# A nanobody against a phage AAA domain, change by change

The starting design was a 117-residue nanobody (VHH) that sat against a helix and a neighbouring strand of its target, the ATPase dynein-related AAA domain-containing protein from unclassified Caudoviricetes.

Target sequence, possibly one domain of the protein: MKEKILIIGRPGTGKTDLANVLAELMNYNLVEEVPSAQWLFVNAKPRTVYVSNSITRAEATVYLKDFTVIAVSNL

Starting nanobody: QLQLVESGGGLVQAGGSLRLSCTASGSAYWMGWFRQGPGKEREFVASINWRTGNIYYVDSVKGRFTISRDNAKNTLYLQMNSLKSEDTAVYYCAARQDTGGRRSDHWGKGTRVTVSS

Co-folded model of the target and the binder:
């Protein structure tokens, strides 16, 4: 099973730096500015790192069970 | 090139603790832990970026695992408490160097952790 990663948190928390490191280390694609958890549920592709400023941990828990979720603190 | 050697793996009962070590042959500005369970893809566990001070964990290990480093020994640690059977995996250390604008990524060979019920 191919893994999907979601990094969530406010702007300025280092999400982009982490996303770039993970995407390059794992040879995954990187997609920023994801519009919603519902969009990801429908459209997510394997071996991809997603970054969102607006998706919450609660929404990720409900919609995105097969994602690896990394919540940068202060959300 | 940068060498990463993991140690500290072993067999432990559920609820127990282990501390993993990763010793690097030089310094790196980003280091992290990944794991690969039986029949699964390698997954992110935790990381630290020394330049920014940022530490990140995958949600499933928050509150149970703690990452730390001994700068003098170029050693990264992963303290694993309250271990569960789903934590059974080979644990890999990874590092990123940036020397003169040239980035390089390095992986260790892994250390096995088995959590029995």
């Amino acid at each position: 099973m191919k893994e999907k990663i979601l990094i969530i948190g406010r702007p300025g928390t280092g999400k982009t730096d982490l996303a770039n490191v993970l995407a390059e280390l794992m040879n995954y694609n990187l997609v920023e500015e994801v519009p919603s958890a519902q969009w990801l549920f429908v459209n997510a592709k394997p071996r991809t790192v997603y970054v969102s400023n607006s998706i919450t941990r609660a929404e990720a828990t409900v919609y995105l069970k097969d994602f690896t979720v990394i919540a940068v603190s202060n959300l | 090139q940068l060498q990463l050697v993991e140690s500290g793996g072993g067999l432990v009962q559920a609820g127990g603790s282990l501390r993993l070590s990763c010793t690097a042959s030089g310094s790196a500005y980003w280091m992290g832990w990944f794991r690969q369970g039986p029949g699964k893809e390698r997954e992110f566990v935790a990381s630290i970026n020394w330049r920014t001070g940022n530490i990140y964990y995958v949600d499933s290990v928050k509150g149970r695992f703690t990452i730390s480093r001994d700068n003098a020994k170029n050693t990264l640690y992963l303290q694993m408490n309250s271990l569960k059977s789903e934590d059974t995996a080979v644990y890999y250390c990874a590092a990123r160097q940036d020397t003169g604008g040239r980035r390089s990524d390095h992986w260790g060979k892994g250390t096995r952790v088995t959590v029995s019920s």

All structures and binding outcomes here were computed, and none was checked by experiment. Numbering runs sequentially along each chain and follows no antibody scheme.

Binder Trp30, Phe34 and Phe44 covered a hydrophobic face of the target helix, formed by Val21, Leu22, Leu25 and Met26. Binder Ala94, Asp105 and Trp107 also gathered around target Leu25, while binder Arg96 and Arg103 both formed salt bridges with target Glu24. Across the site, binder Tyr56 lay against target Leu18 and Val72 and hydrogen-bonded to the loop backbone at Thr13 and Gly14. Binder Asp59 paired with the backbone of target Val69 and the charge of target Arg57.

Each step changed the best binder so far, which I call the baseline.

## Step 1: Ala94→Val and Arg96→Tyr

Ala94 had touched target Leu25, and Arg96 had lain along Val21 while pairing with Glu24. Introduced together, valine and tyrosine compromised the predicted affinity. Val94 still met target Leu25, but binder Trp107 no longer did. Tyr96 offered target Glu24 a hydrogen bond in place of a salt bridge, possibly a poor exchange.

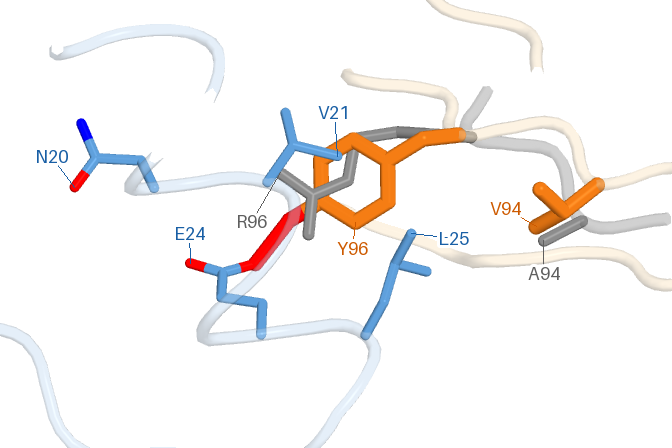
Arg96→Tyr and Ala94→Val near target Val21, Glu24 and Leu25, with old side chains gray, new ones orange and target residues blue. In every panel, a dashed line is a polar contact in that particular model; the description keeps to bonds found in a majority of the models.

## Step 2: Arg96→Tyr and Arg103→Trp

Aromatic rings replaced both arginines that had paired with target Glu24. This variant's modelled grip was far looser than the baseline's. Tyr96 rested on the helix, but Trp103 found no lasting partner. Leaving the glutamate without either positive charge was the likely cost.

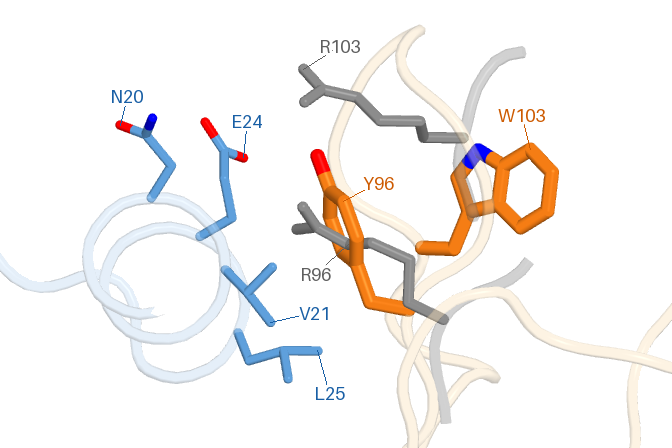
Arg96→Tyr and Arg103→Trp beside target Val21, Glu24 and Leu25.

## Step 3: Trp30→Ala

Trp30 had spanned target Val21 and Leu25. When alanine was evaluated there, the prediction was strongly unfavorable. The binder could not be placed reliably, so there were no new contacts to inspect. Presumably a methyl group could not replace the indole's broad cover of the helix.

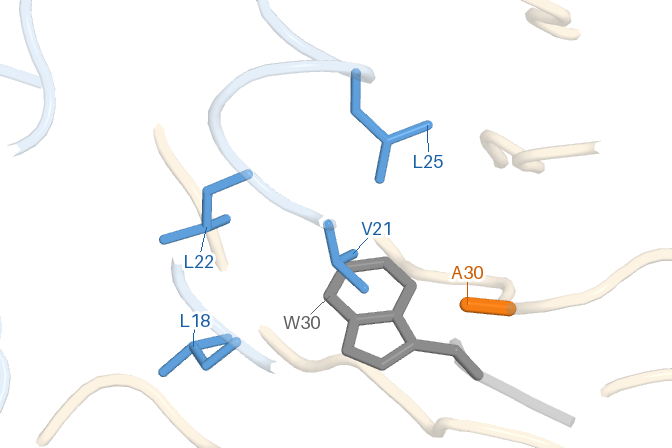
Trp30→Ala with target Leu18, Val21, Leu22 and Leu25.

## Step 4: Asp105→Leu

Asp105 had rested against target Leu25. Following the change to leucine, computed binding was greatly reduced. Leu105 lay against target Glu24 instead, binder Arg96 lost its packing on that glutamate, and two hydrogen bonds elsewhere disappeared. The aspartate may have helped organize this corner, though the contacts did not establish how.

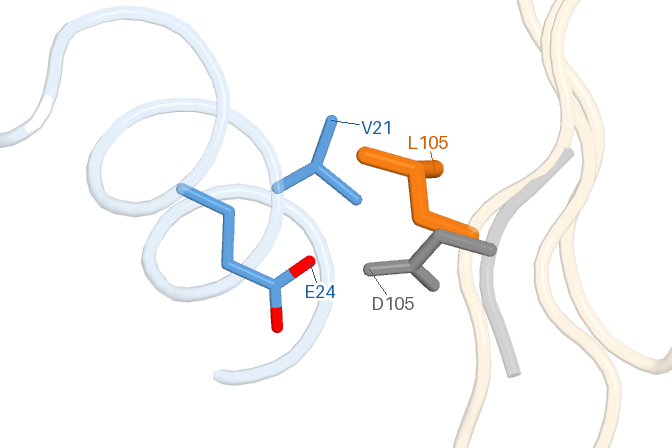
Asp105→Leu near target Val21 and Glu24, with the old binder laid onto the new pose.

## Step 5: Asn49→Trp

Asn49 had made no consistent contact with the target. Tryptophan there was worth a look, because it improved predicted binding. The ring reached target Asp17 and Val21, and binder Trp30 gained contact with target Leu18. A large side chain probably extended the buried surface along the helix. Trp49 was carried into the baseline.

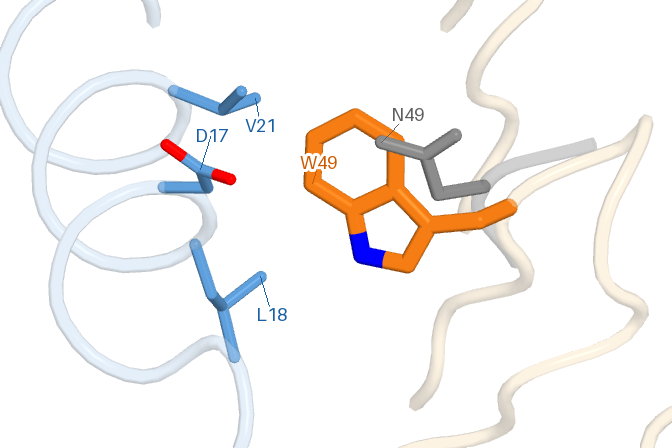
Asn49→Trp beside target Asp17, Leu18 and Val21.

## Step 6: Trp49→Asn and Arg96→Leu

This step took the new ring off target Asp17 and Val21 and replaced one of Glu24's arginine partners with leucine. In sum, predicted binding went sharply downward. Asn49 hydrogen-bonded to target Asp17, while Leu96 touched target Val21 and Leu25. Losing the ring and losing the salt bridge could both have contributed.

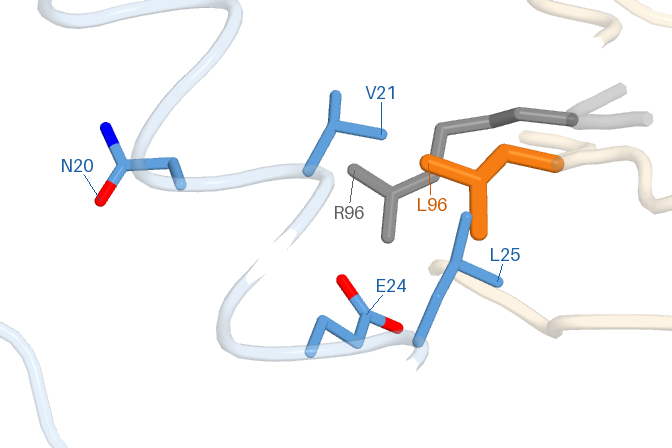
Arg96→Leu near target Val21, Glu24 and Leu25.

## Step 7: Asn54→Ile and Arg102→Tyr

Neither Asn54 nor Arg102 had engaged the target steadily. With isoleucine and tyrosine introduced, the computed affinity improved, and both joined the baseline. Ile54 settled against target Thr13, while Tyr102 remained without a regular partner. Binder Ile55 gained a backbone hydrogen bond to target Ser73, and binder Trp49 shifted from target Val21 to Leu18. Better seating around position 54 seemed a plausible reason, although the two changes were not separated.

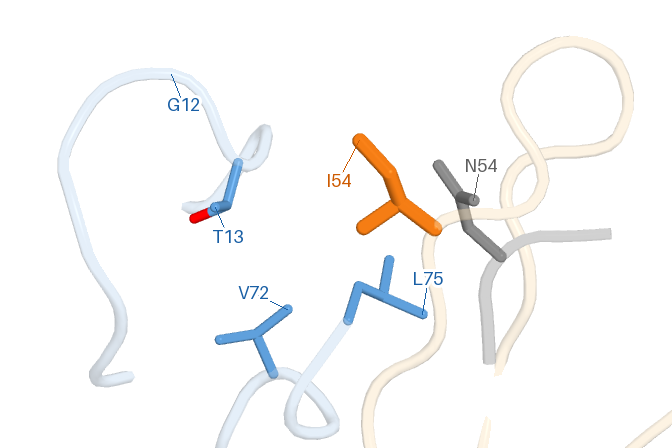
Asn54→Ile with target Gly12, Thr13, Val72 and Leu75.

## Step 8: Trp49→Asn and Ile54→Glu

Trp49 had been covering target Asp17 and Leu18, and Ile54 had touched Thr13. With asparagine and glutamate in their places, the predicted grip was looser. Glu54 kept the contact with target Thr13 and added a hydrogen bond to the Gly14 backbone, but Asn49 held nothing steadily. I suspected the missing ring, though placing a charge against the loop might also have cost something.

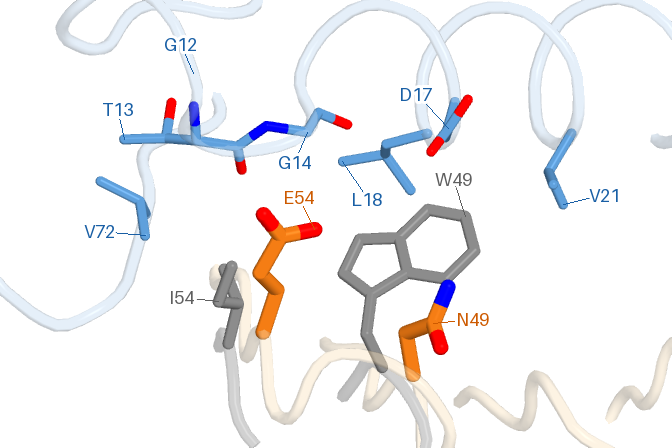
Ile54→Glu and Trp49→Asn near target Thr13, Gly14, Asp17 and Leu18.

## Step 9: Ile55→Met and Gln97→Arg

Ile55 had touched target Ser73 and shared a backbone hydrogen bond with it, whereas Gln97 had no stable contact. The computed verdict on methionine and arginine was favorable, and the baseline took up both. Met55 made the same contacts as isoleucine, and Arg97 made none that lasted. The only addition was binder Elu43 against target Met1, so the contacts explained little of the gain.

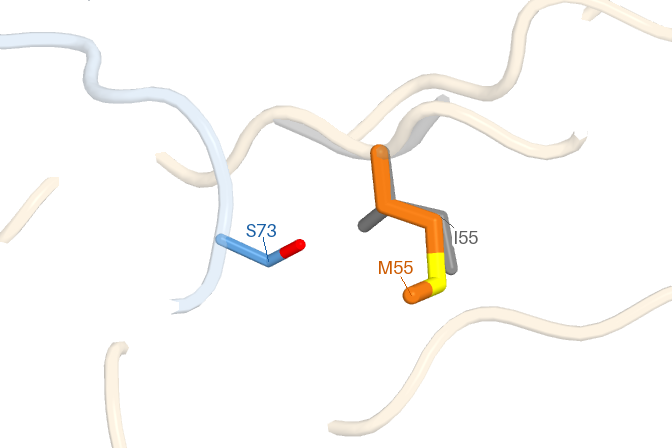
Ile55→Met beside target Ser73.

## Step 10: Met55→Leu and Arg96→Glu

Met55 had lain against target Ser73, and Arg96 had touched Val21 and paired with Glu24. After the changes to leucine and glutamate, modelled binding was much reduced. Leu55 kept only the backbone bond. Glu96 put a negative charge beside target Glu24, probably turning attraction into repulsion.

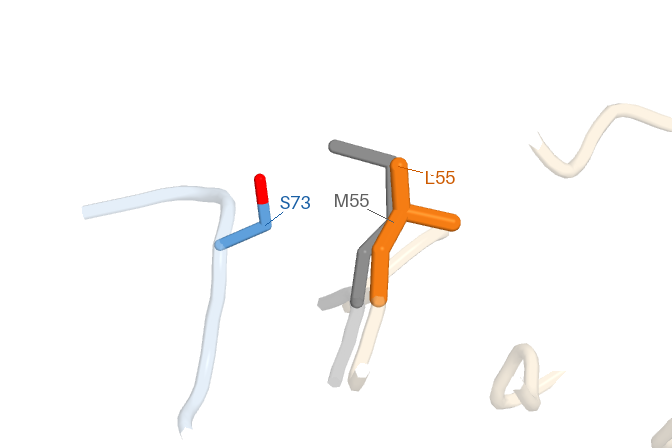
Met55→Leu beside target Ser73.

## Step 11: Tyr56→Glu and Arg103→His

By now Tyr56 was nestled among target Ile7, Thr13, Lys15, Leu18 and Ile70 through Val72, while Arg103 paired with Glu24. Glutamate and histidine deserved attention because they severely impaired predicted binding. Glu56 touched only target Leu18, and His103 made a hydrogen bond where the salt bridge had been. Both ends of the interface had apparently weakened.

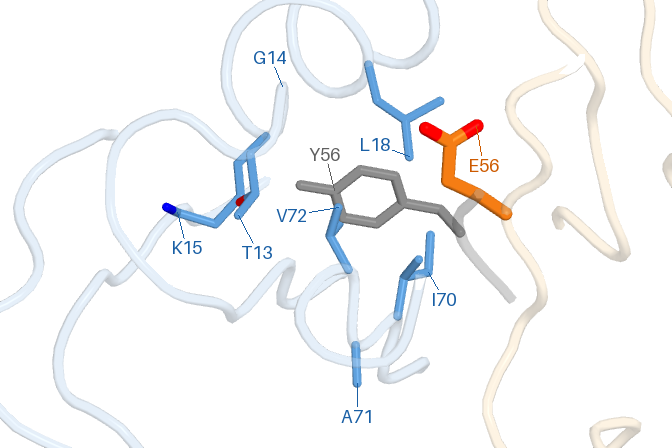
Tyr56→Glu among target Thr13, Lys15, Leu18, Ile70 and Val72.

## Step 12: Arg96→Ser

Here Arg96, the partner of target Val21 and Glu24, was changed alone. The direction of predicted binding was downward. Serine only grazed target Val21 and made no bond to Glu24. This suggested that arginine supplied both reach and charge, although the drop was smaller than in most paired changes involving this position.

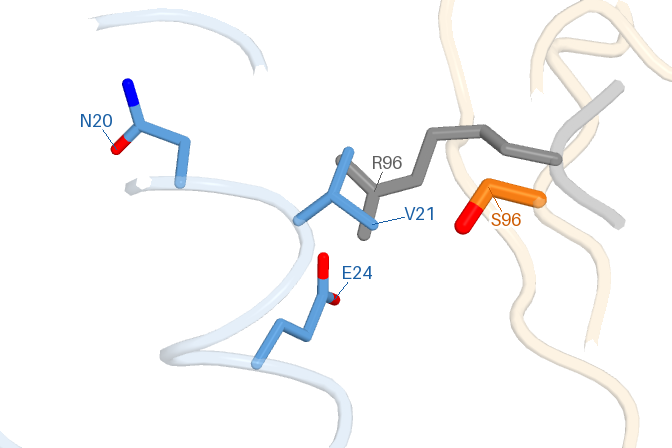
Arg96→Ser near target Asn20, Val21 and Glu24.

## Step 13: Ile54→Ala and Arg103→Gly

Ile54 had leaned on target Thr13, and Arg103 had reached Glu24. Cutting them back to alanine and glycine badly compromised the expected affinity. Neither small residue kept a contact, and binder Met55 lost its backbone bond to target Ser73. Both positions had probably become too short, and glycine may also have loosened its loop.

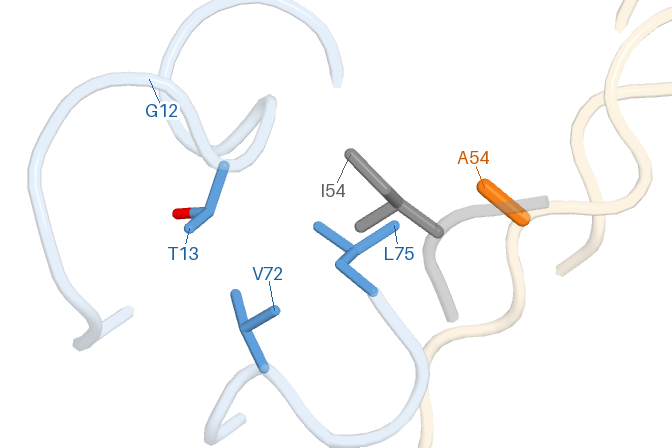
Ile54→Ala with target Gly12, Thr13, Val72 and Leu75.

## Step 14: Met55→Thr and Asp105→Val

Met55 had touched target Ser73, while Asp105 had sat on Leu25, close to the like charge of Glu24. The threonine and valine variant had a far looser predicted grip. Thr55 retained just the backbone bond, Val105 still met target Leu25, and binder Phe34 lost target Met26. These modest shifts did not explain so large a drop, but any relief of charge repulsion was evidently outweighed.

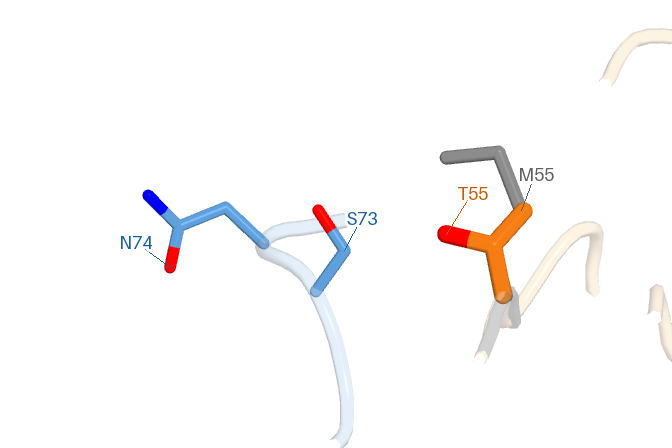
Met55→Thr beside target Ser73 and Asn74.

## Step 15: Arg103→Gln

Arg103's one interaction had been its salt bridge to target Glu24. Glutamine was evaluated on its own, and the computed call was strongly unfavorable. Though polar and fairly long, it made no persistent contact. Little else moved, which pointed to the charge pair as an important anchor.

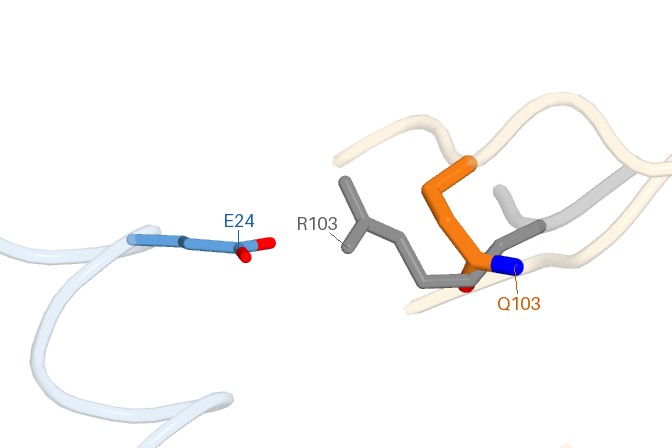
Arg103→Gln opposite target Glu24.

## Step 16: Ile54→Ser and Arg96→Leu

Ile54 had met target Thr13, and Arg96 had met Val21 and Glu24. Following the changes to serine and leucine, predicted binding fell steeply. Ser54 lost hold of the loop, and the backbone bond from binder Met55 to target Ser73 went too. Leu96 again found target Val21 and Leu25, but that hydrophobic contact apparently could not cover the combined losses.

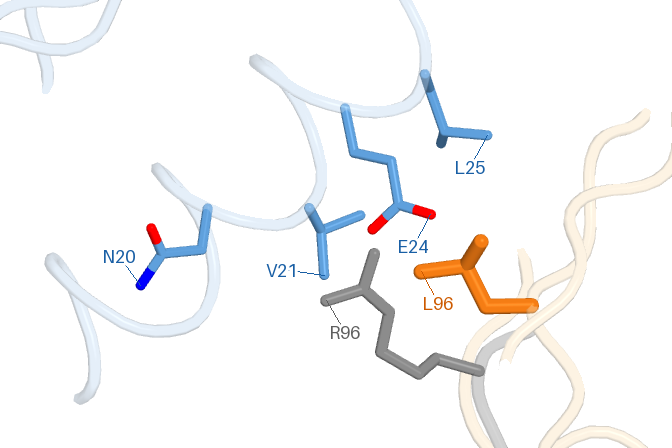
Arg96→Leu with target Asn20, Val21, Glu24 and Leu25.

## Step 17: Trp49→Arg and Arg96→Val

Trp49 had covered target Asp17 and Leu18, and Arg96 had engaged Val21 and Glu24. Arginine and valine were an instructive pair, because they greatly impaired modelled binding. Arg49 formed a salt bridge with target Asp17, while Val96 touched only target Leu25. The new charge pair seemingly did not repay the loss of both the ring and the old bridge.

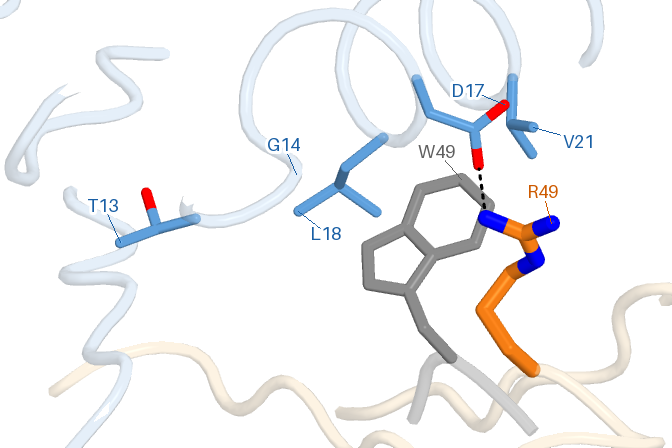
Trp49→Arg near target Asp17, Leu18 and Val21.

## Step 18: Ala94→Phe and Arg103→Lys

In this baseline Ala94 only brushed target Leu25, and Arg103 still paired with Glu24. With phenylalanine and lysine, computed binding moved downward. Lys103 preserved the salt bridge. Phe94 reached target Val21 and Leu25, but binder Trp30 and Asp105 came off Leu25, and binder Phe34 came off target Met26. The ring may have crowded its neighbours, though lysine could have shared the cost.

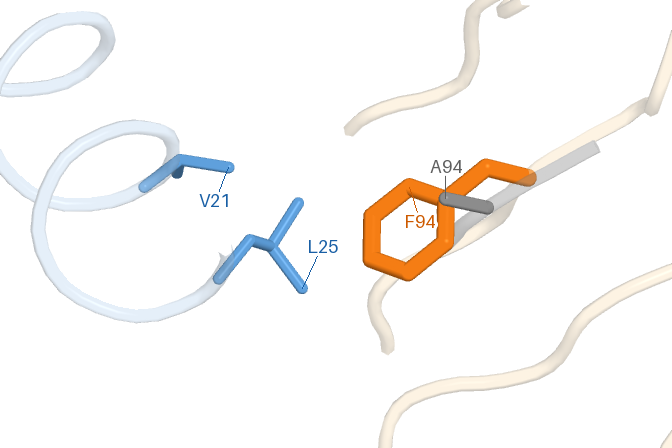
Ala94→Phe beside target Val21 and Leu25.

## Step 19: Tyr56→Asp

Tyr56 had filled the space between the target's loop, helix and strand, hydrogen-bonding to Thr13 and Lys15. Introduced alone, aspartate severely compromised the predicted affinity. It touched only target Leu18, as glutamate had. Binder Ile54 also lost target Thr13, and binder Met55 its backbone bond to target Ser73, suggesting that the tyrosine held this whole segment in place.

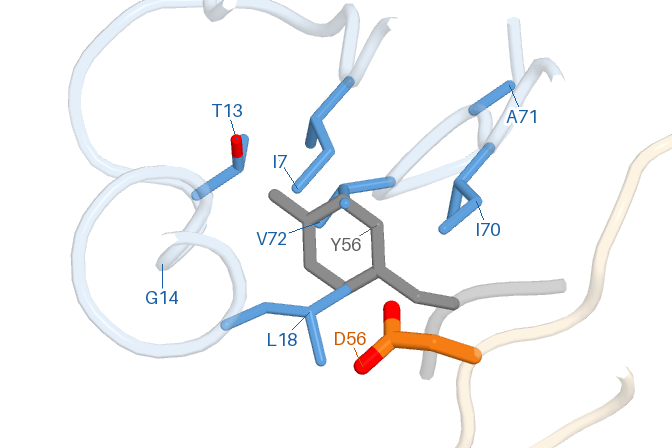
Tyr56→Asp among target Ile7, Thr13, Leu18, Ile70 and Val72.

## Asn49→Trp, Asn54→Ile, Ile55→Met, Gln97→Arg and Arg102→Tyr together

The best design was the baseline set at step 9. With these five changes it was predicted to bind far better than the starting nanobody, and its interface was modelled with confidence.

Final sequence: QLQLVESGGGLVQAGGSLRLSCTASGSAYWMGWFRQGPGKEREFVASIWWRTGIMYYVDSVKGRFTISRDNAKNTLYLQMNSLKSEDTAVYYCAARRDTGGYRSDHWGKGTRVTVSS

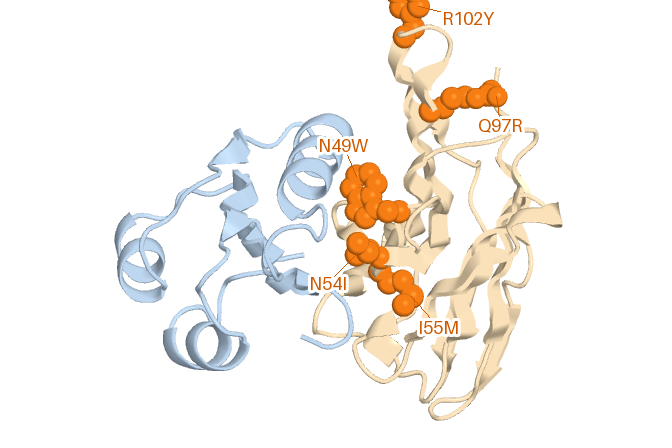
The whole final complex, with the target pale blue, the binder pale orange and side chains that differ from the start as orange spheres.

## What this target wants from a binder

The predictions favored large aromatic side chains on the target's hydrophobic surfaces. Single changes supported binder Trp30 over target Val21 and Leu25, binder Trp49 on the helix near target Asp17, and binder Tyr56 between helix, loop and strand. Binder Phe34, Phe44 and Trp107 completed the cover, and binder residues 55, 57 and 59 made backbone bonds to target Ser73, Ala71 and Val69, though of these only position 55 was varied.

At target Glu24, the predictions favored positive charge from both binder Arg96 and Arg103. They also leaned toward isoleucine at binder position 54, methionine at 55 and a small alanine at 94, on evidence from paired changes only. Binder Arg97 and Tyr102 came along with predicted gains but had no clear role at the interface.

The changes to avoid, by these predictions, were shrinking the aromatic anchors, putting an acid at binder position 56, neutralizing or reversing the charges facing target Glu24, and replacing binder Asp105 with a hydrophobic residue, however well that seemed to suit the leucine opposite.